# Editing a minibinder against a NADAR family protein

Target, a NADAR family protein: MQNAKVIDFFDGEWKYLSNFYGGPIIYNCLKYGTVEAAFQAQKTLLKNVQFEFTLMTAPQAKRAGRKVLLRRDWNEVKDKIMEDLVRLKFQIPKYREVLLSTGDAELVEGNWWKDTYWGVCAGIGHNKLGKILMKIRSELRRS

Starting binder: QEERLLSLEERLKLLDAFENGSDEAMEEAIKIFANGKVGADEEDELGYEIYKAYRRAVRKLRSR

This is the structural model for those sequences.
Amino acid sequence: MQNAKVIDFFDGEWKYLSNFYGGPIIYNCLKYGTVEAAFQAQKTLLKNVQFEFTLMTAPQAKRAGRKVLLRRDWNEVKDKIMEDLVRLKFQIPKYREVLLSTGDAELVEGNWWKDTYWGVCAGIGHNKLGKILMKIRSELRRS
Amino acid sequence: QEERLLSLEERLKLLDAFENGSDEAMEEAIKIFANGKVGADEEDELGYEIYKAYRRAVRKLRSR
Repeated sequence: MQNAKVIDFFDGEWKYLSNFYGGPIIYNCLKYGTVEAAFQAQKTLLKNVQFEFTLMTAPQAKRAGRKVLLRRDWNEVKDKIMEDLVRLKFQIPKYREVLLSTGDAELVEGNWWKDTYWGVCAGIGHNKLGKILMKIRSELRRS
Repeated sequence: QEERLLSLEERLKLLDAFENGSDEAMEEAIKIFANGKVGADEEDELGYEIYKAYRRAVRKLRSR
């Protein structure tokens, strides 16, 4: 029954649920390789710095994002930005198909690097990415 | 500190506990993993292997 089904690791067949895979993402007139690159770029409002992220892989973007001087309102906007970027990704037909194929499964971003805001590590975390994915899955079914 | 990357030795002990340990060793390893990092980032291969072993251990402990 679907109550027992959980996808709790975005690897293998589910890797395209991860922000590290899938794109391109066009956001505010810049084309990023992945949601991760687009997300990290939004930590600044400076367009020339954002452009640098369009040239990065997801791992490069995550490392570079740790060095960005954060916009003052980052903590107020980051959840909405992530949701908007993930929504853009899953409007792409092949990623939409992957997300819809998860059925009614609970989606949990399991990880080993201690991201307890966006995901879950060792049973601890808010799983905000998983919640966004499930919200968008529901939206796609209604459209 | 909770966000400290565990040493290589600590991480290898966790991997062994998850793969080969008693239920008690697995439970203790879960607590250690909850309080420390087993990989620095998404590209850390040892962290990935420990995480896969952790997932198998948790499933084993839950399959009563």

Nothing here is measured: every structure and every effect on binding is a computed prediction.

## The loop and its neighboring helices

Q: In round 1, the starting binder is the incumbent, or best design so far. What do G39S and D41A do to it?

A: The variant comes out far behind in the prediction, with no reliable pose. In the incumbent's loop, G39 grazes target W112 and W113, and D41 has a backbone hydrogen bond with W112. Either edit might disturb the loop's shape.

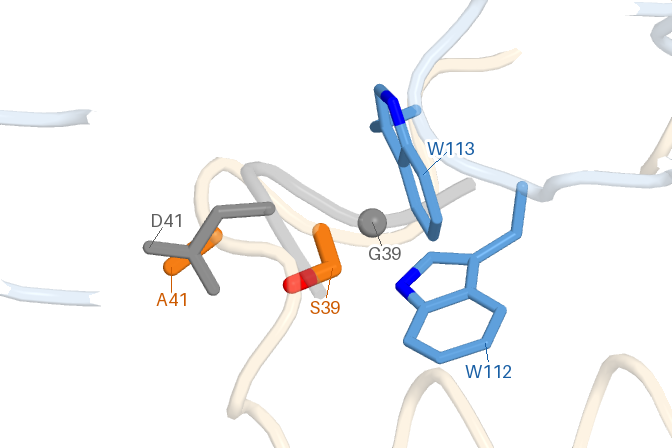
Binder edits D41A and G39S near target W112 and W113, with old side chains gray, new ones orange and target residues blue. In every panel, a dashed line is a polar contact in that particular model; the text follows the consensus of the predictions, so the two can differ.

Q: Round 2 tries E42Y in the loop and Y51S in helix 3. How do they fare?

A: They fall far behind, and the binder cannot be placed confidently. E42 had packed on target F20, K62 and W113, forming a salt bridge with K62. Y51 had covered target F9, G110, N111 and W112, a surface serine is probably too small to span.

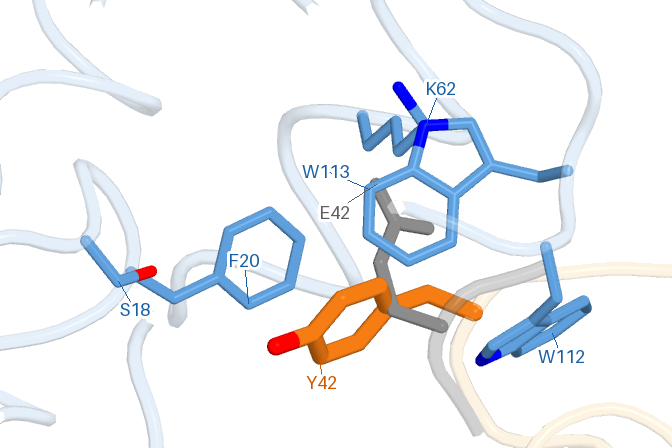
E42Y with target S18, F20, K62, W112 and W113.

Q: What follows from G39I in the loop and Y48T in helix 3 in round 3?

A: The prediction puts them far behind, without a dependable pose. Isoleucine adds bulk where the binder's glycine skimmed the target's tryptophans. Threonine may lack the reach of Y48, which packed on target F9 and W112 and hydrogen-bonded to D11.

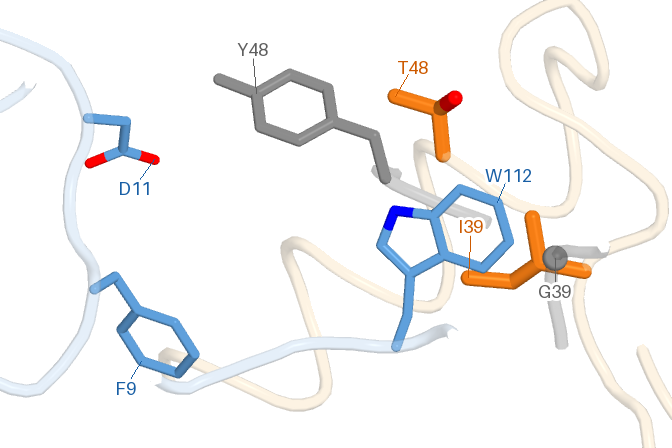
Y48T and G39I with target F9, D11 and W112.

Q: Round 4 combines E2D, A34D and R55K. What is the result?

A: The variant comes out behind, and its placement is uncertain. Binder E2 had no lasting contact, A34 in helix 2 had a backbone hydrogen bond with target K114, and R55 in helix 3 paired with target D8 while packing on F9. The edits' effects cannot be separated here.

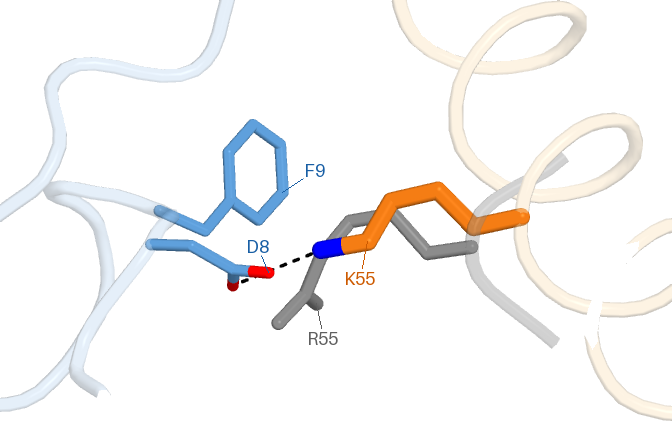
R55K with target D8 and F9.

Q: How do F18L, E43Q and Y48K compare in round 5?

A: They come out ahead in the prediction and enter the incumbent. Binder position 18, in helix 1, has no regular target contact either way. In the loop, Q43 stays against target P59 but gives up glutamate's salt bridge with R63. K48 still packs on target F9 and W112, and turns the hydrogen bond with D11 into a salt bridge. Binder Y51 also gains a hydrogen bond to the target's D8 backbone, and binder K52 meets F9. Lysine plausibly suits this acidic patch, though no edit is isolated.

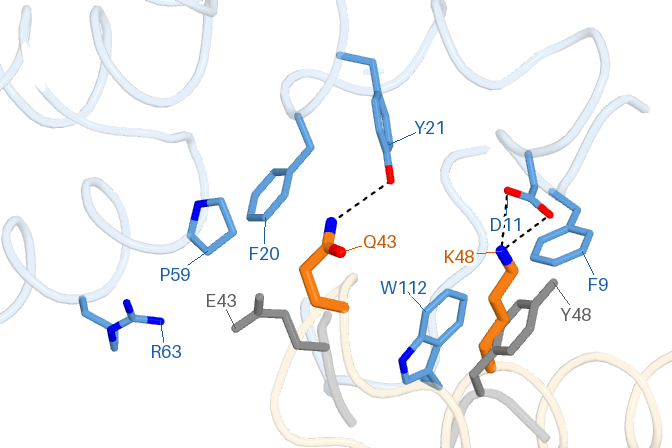
Y48K and E43Q with target F9, D11, F20, Y21, P59, R63 and W112.

## Around the target's tryptophans

Q: What does G47A, in helix 3, do alone in round 6?

A: It comes out about level and is not kept. The added methyl turns a glancing touch on target W112 into packing. Meanwhile binder Y51 shifts its hydrogen bond from the backbone of target D8 to that of N111, and binder K37 leaves target W113 and K114. Gains and losses may cancel.

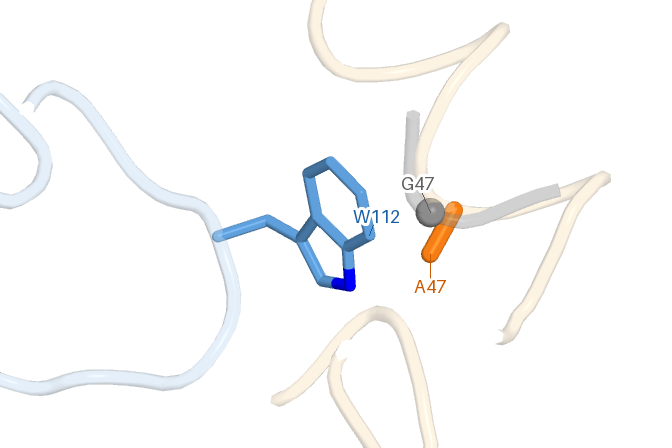
G47A with target W112.

Q: And when round 7 pairs G47A with E42P?

A: The pair comes out ahead, and both edits are carried forward. A47 again packs on target W112, and P42 rests on target F20 and W113, as glutamate did. Some contacts lapse, including binder F33 on target A122 and binder K48 on target F9. Since G47A alone was level, proline appears to make the difference, at least alongside alanine. Its ring may stiffen the loop while offering the aromatics a nonpolar face.

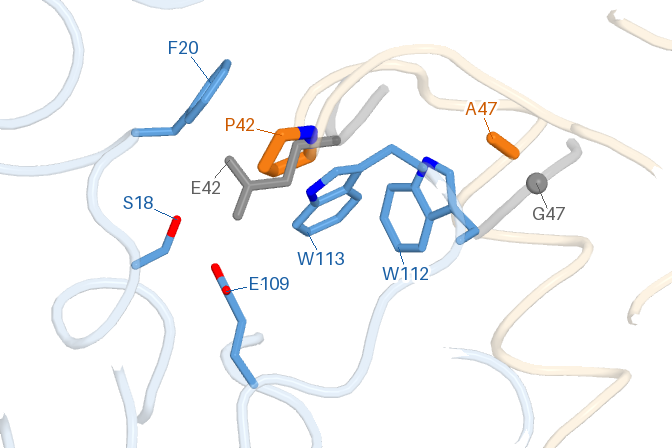
E42P and G47A with target S18, F20, E109, W112 and W113.

Q: Round 8 makes the edit E3Y near the binder's N terminus. Where does it land?

A: It lands ahead in the prediction and joins the incumbent. Both side chains pack on target K114, so the contacts alone do not explain the gain. An aromatic ring may cover the lysine's hydrocarbon stem better.

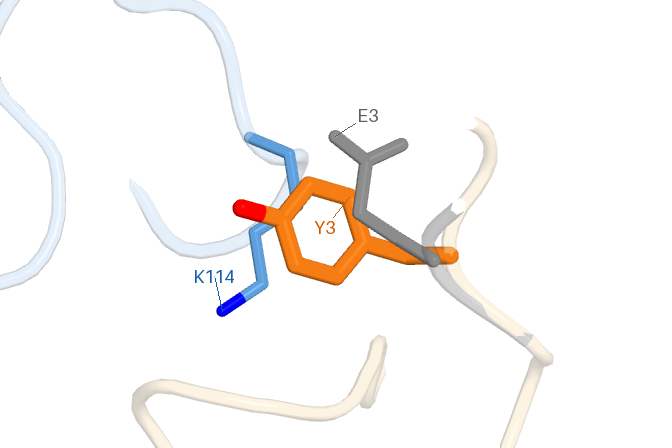
E3Y with target K114.

## Helix 3 and the adjoining loop

Q: What happens with K52M in round 9?

A: It comes out behind. Methionine keeps the packing on target F9 but cannot form the salt bridge that K52 now has with target D11, and binder R55 slips off F9. The charge seems to matter beyond the packing.

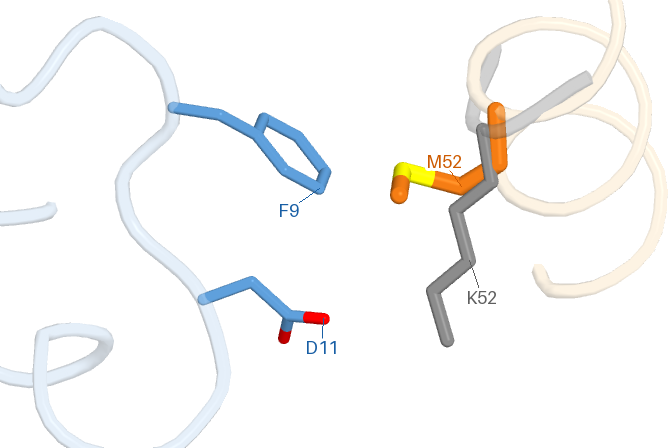
K52M with target F9 and D11.

Q: Round 10 alters the loop with K37N, G39V and Q43V. How does it compare?

A: It trails far behind, with no trustworthy pose. Binder K37 had packed on target W113, though near the like-charged R66. Q43 had come to lie on target F20, Y21 and P59 and to hydrogen-bond with the F20 backbone, which valine's side chain cannot do. Every replacement of binder G39 accompanies a large drop, suggesting a need for glycine's small size or flexibility, but none is tested alone.

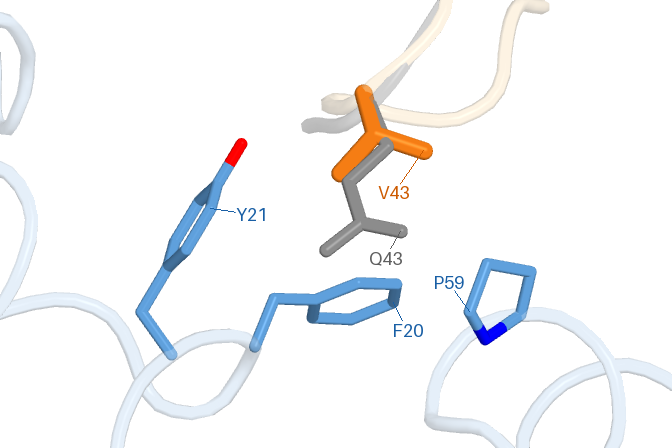
Q43V, overlaid on the incumbent's pose, with target F20, Y21 and P59.

Q: What is the effect of Y51D in round 11?

A: This single edit puts the design far behind and leaves its pose unresolved. A short, charged side chain replaces the ring lying on target F9, G110, N111 and W112. The interface probably depends on that broad aromatic contact.

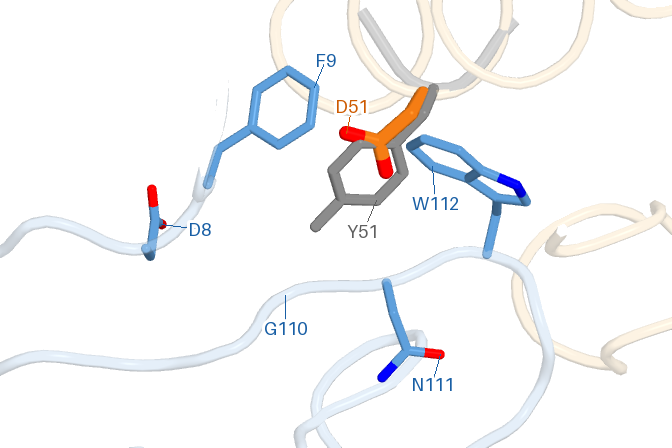
Y51D, overlaid on the incumbent's pose, with target D8, F9, G110, N111 and W112.

Q: How do A34P and Y51Q do in round 12?

A: They too come out far behind, lacking a reliable pose. Glutamine is neutral and longer than aspartate, but still offers no ring to target F9 and W112. Proline may also strain helix 2 where the binder's backbone meets target K114.

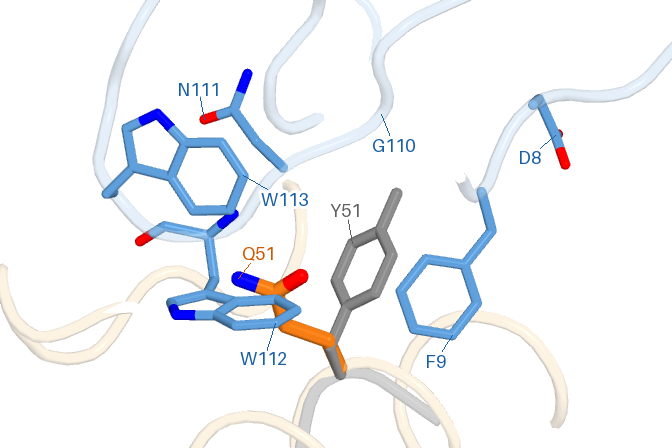
Y51Q, overlaid on the incumbent's pose, with target D8, F9, G110, N111, W112 and W113.

Q: Round 13 brings P42L, A47V and R55N. What results?

A: The prediction leaves them far behind, with no settled placement. Leucine removes the loop's rigid ring beside target F20 and W113, valine may crowd target W112, and asparagine has no charge to pair with target D8. Any of these could contribute.

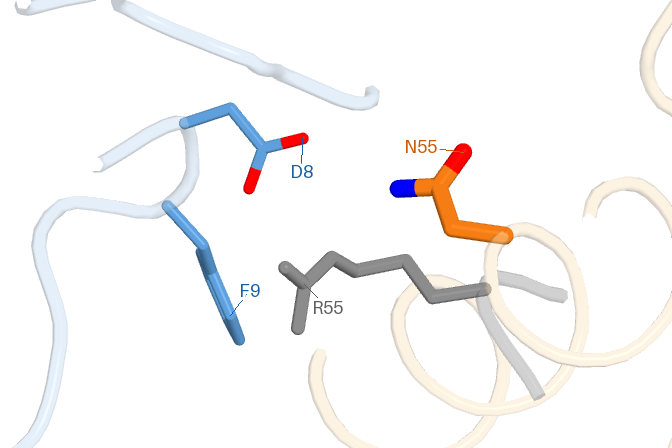
R55N, overlaid on the incumbent's pose, with target D8 and F9.

Q: What does D41V do by itself in round 14?

A: It falls far behind, and no credible pose emerges. Binder D41 had packed on target F20 and P59, besides its backbone hydrogen bond with W112. Aspartate often stabilizes turns, so a role in shaping the loop would fit both this result and the alanine variant of round 1.

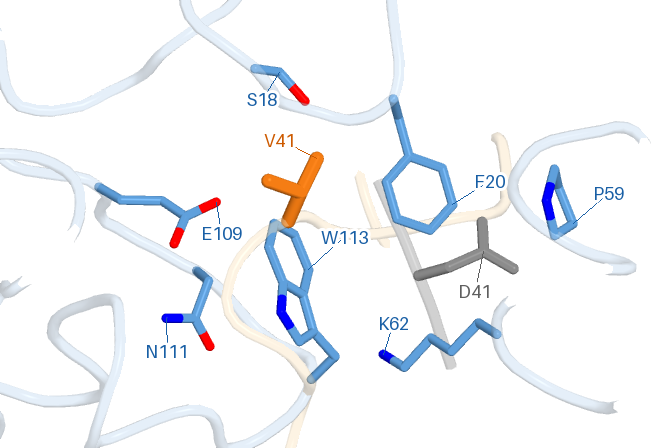
D41V, overlaid on the incumbent's pose, with target S18, F20, P59, K62, E109, N111 and W113.

## Across the interface

Q: In round 15, how do A34P in helix 2 and Y54I in helix 3 fare?

A: They come out far behind, although the binder still has a pose. P34 retains the backbone hydrogen bond with target K114, while I54 loses tyrosine's faint touch on target A122. Binder F33 gains packing on target C121 and A122, and binder K48 on F9. However, binder K37 leaves target W113, Q43 loses its bond to target F20, and R55 leaves target F9. The binder may be seated differently, but neither edit can be singled out.

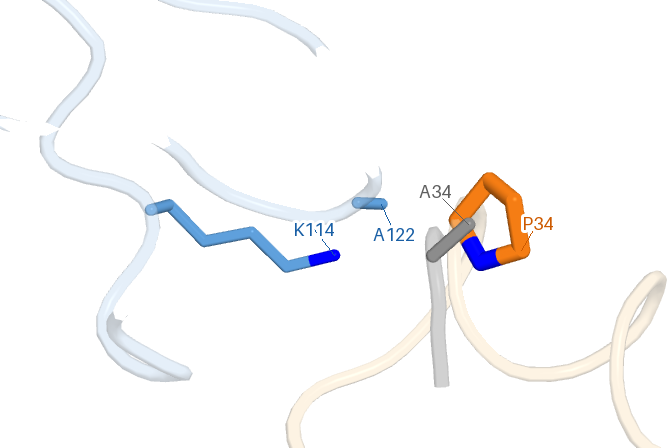
A34P with target K114 and A122.

Q: What comes of P42T and A47G in round 16?

A: The variant ends up far behind. T42 still packs on target F20 and W113, but G47 only brushes target W112. Despite new contacts for binder F33, the loop loses A40's backbone hydrogen bond with target K62 and D41's packing on target F20. As position 47 made little difference in round 6, losing proline is the likelier cause.

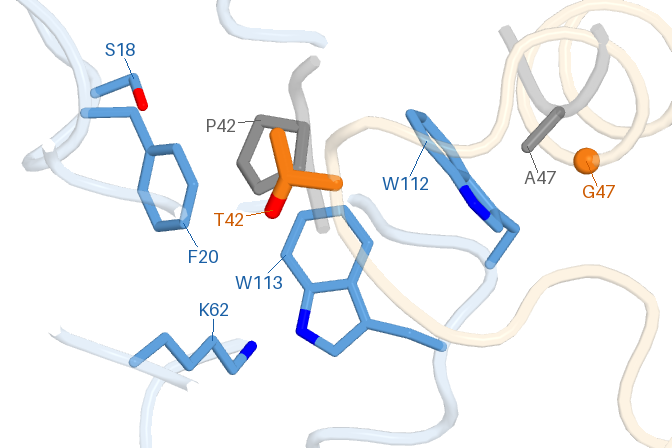
P42T and A47G with target S18, F20, K62, W112 and W113.

Q: Round 17 tests K37I and Y51I. How do they compare?

A: They are far behind in the prediction, with the pose in doubt. K37I removes a positive charge near target R66, but also replaces the side chain lying on target W113. Isoleucine at binder position 51 is nonpolar yet not flat, consistent with target F9 and W112 preferring a ring.

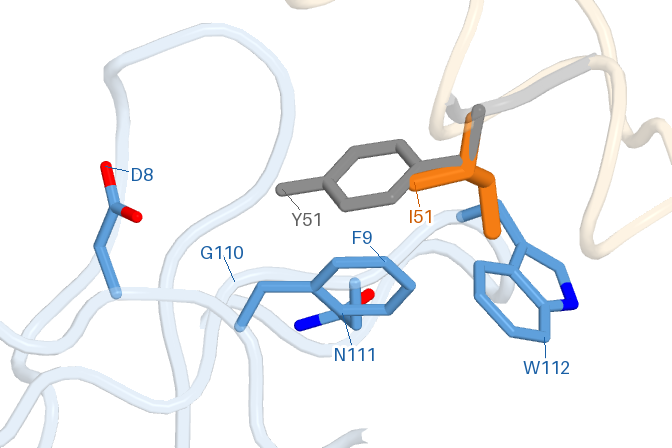
Y51I, overlaid on the incumbent's pose, with target D8, F9, G110, N111 and W112.

Q: What does R55K do alone in round 18?

A: It comes out behind, as did the combination containing it in round 4. Lysine keeps the salt bridge with target D8 but loses the packing on F9, though binder K48 now reaches that ring. Arginine's flat guanidinium group probably serves charge pairing and packing together.

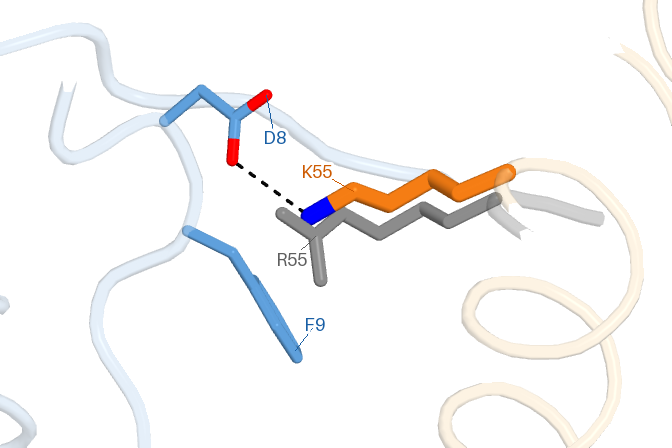
R55K with target D8 and F9.

## What the target wants

The best design is the incumbent from round 8, carrying E3Y, F18L, E42P, E43Q, G47A and Y48K. It comes out far ahead of the start in the prediction, with a confidently modelled interface.

Final binder: QEYRLLSLEERLKLLDALENGSDEAMEEAIKIFANGKVGADPQDELAKEIYKAYRRAVRKLRSR

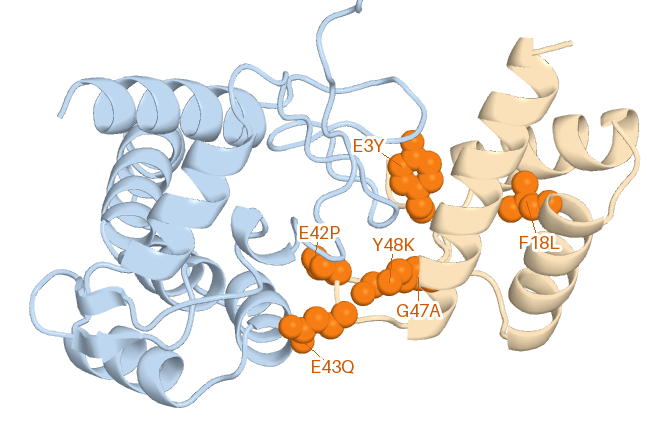
The final complex, with the target pale blue, the binder pale orange and side chains that differ from the start as orange spheres.

On the binder's helix 3, the predictions favor tyrosine at 51 against target F9 and W112, surrounded by long, positive side chains: K48 and K52 for target D11, and R55 for target D8 and F9. A small residue at binder position 47 fits against W112.

In the binder's loop, they favor D41 and P42 beside target F20 and W113, with weaker evidence for G39 and Q43 from combined edits. Backbone hydrogen bonds from binder positions 33, 34 and 36 hold target K114, where binder Y3 is preferred to glutamate.

The predictions argue against removing the ring at binder position 51, neutralizing 52, shortening 55, or putting residues such as valine into the loop at 39 or 41.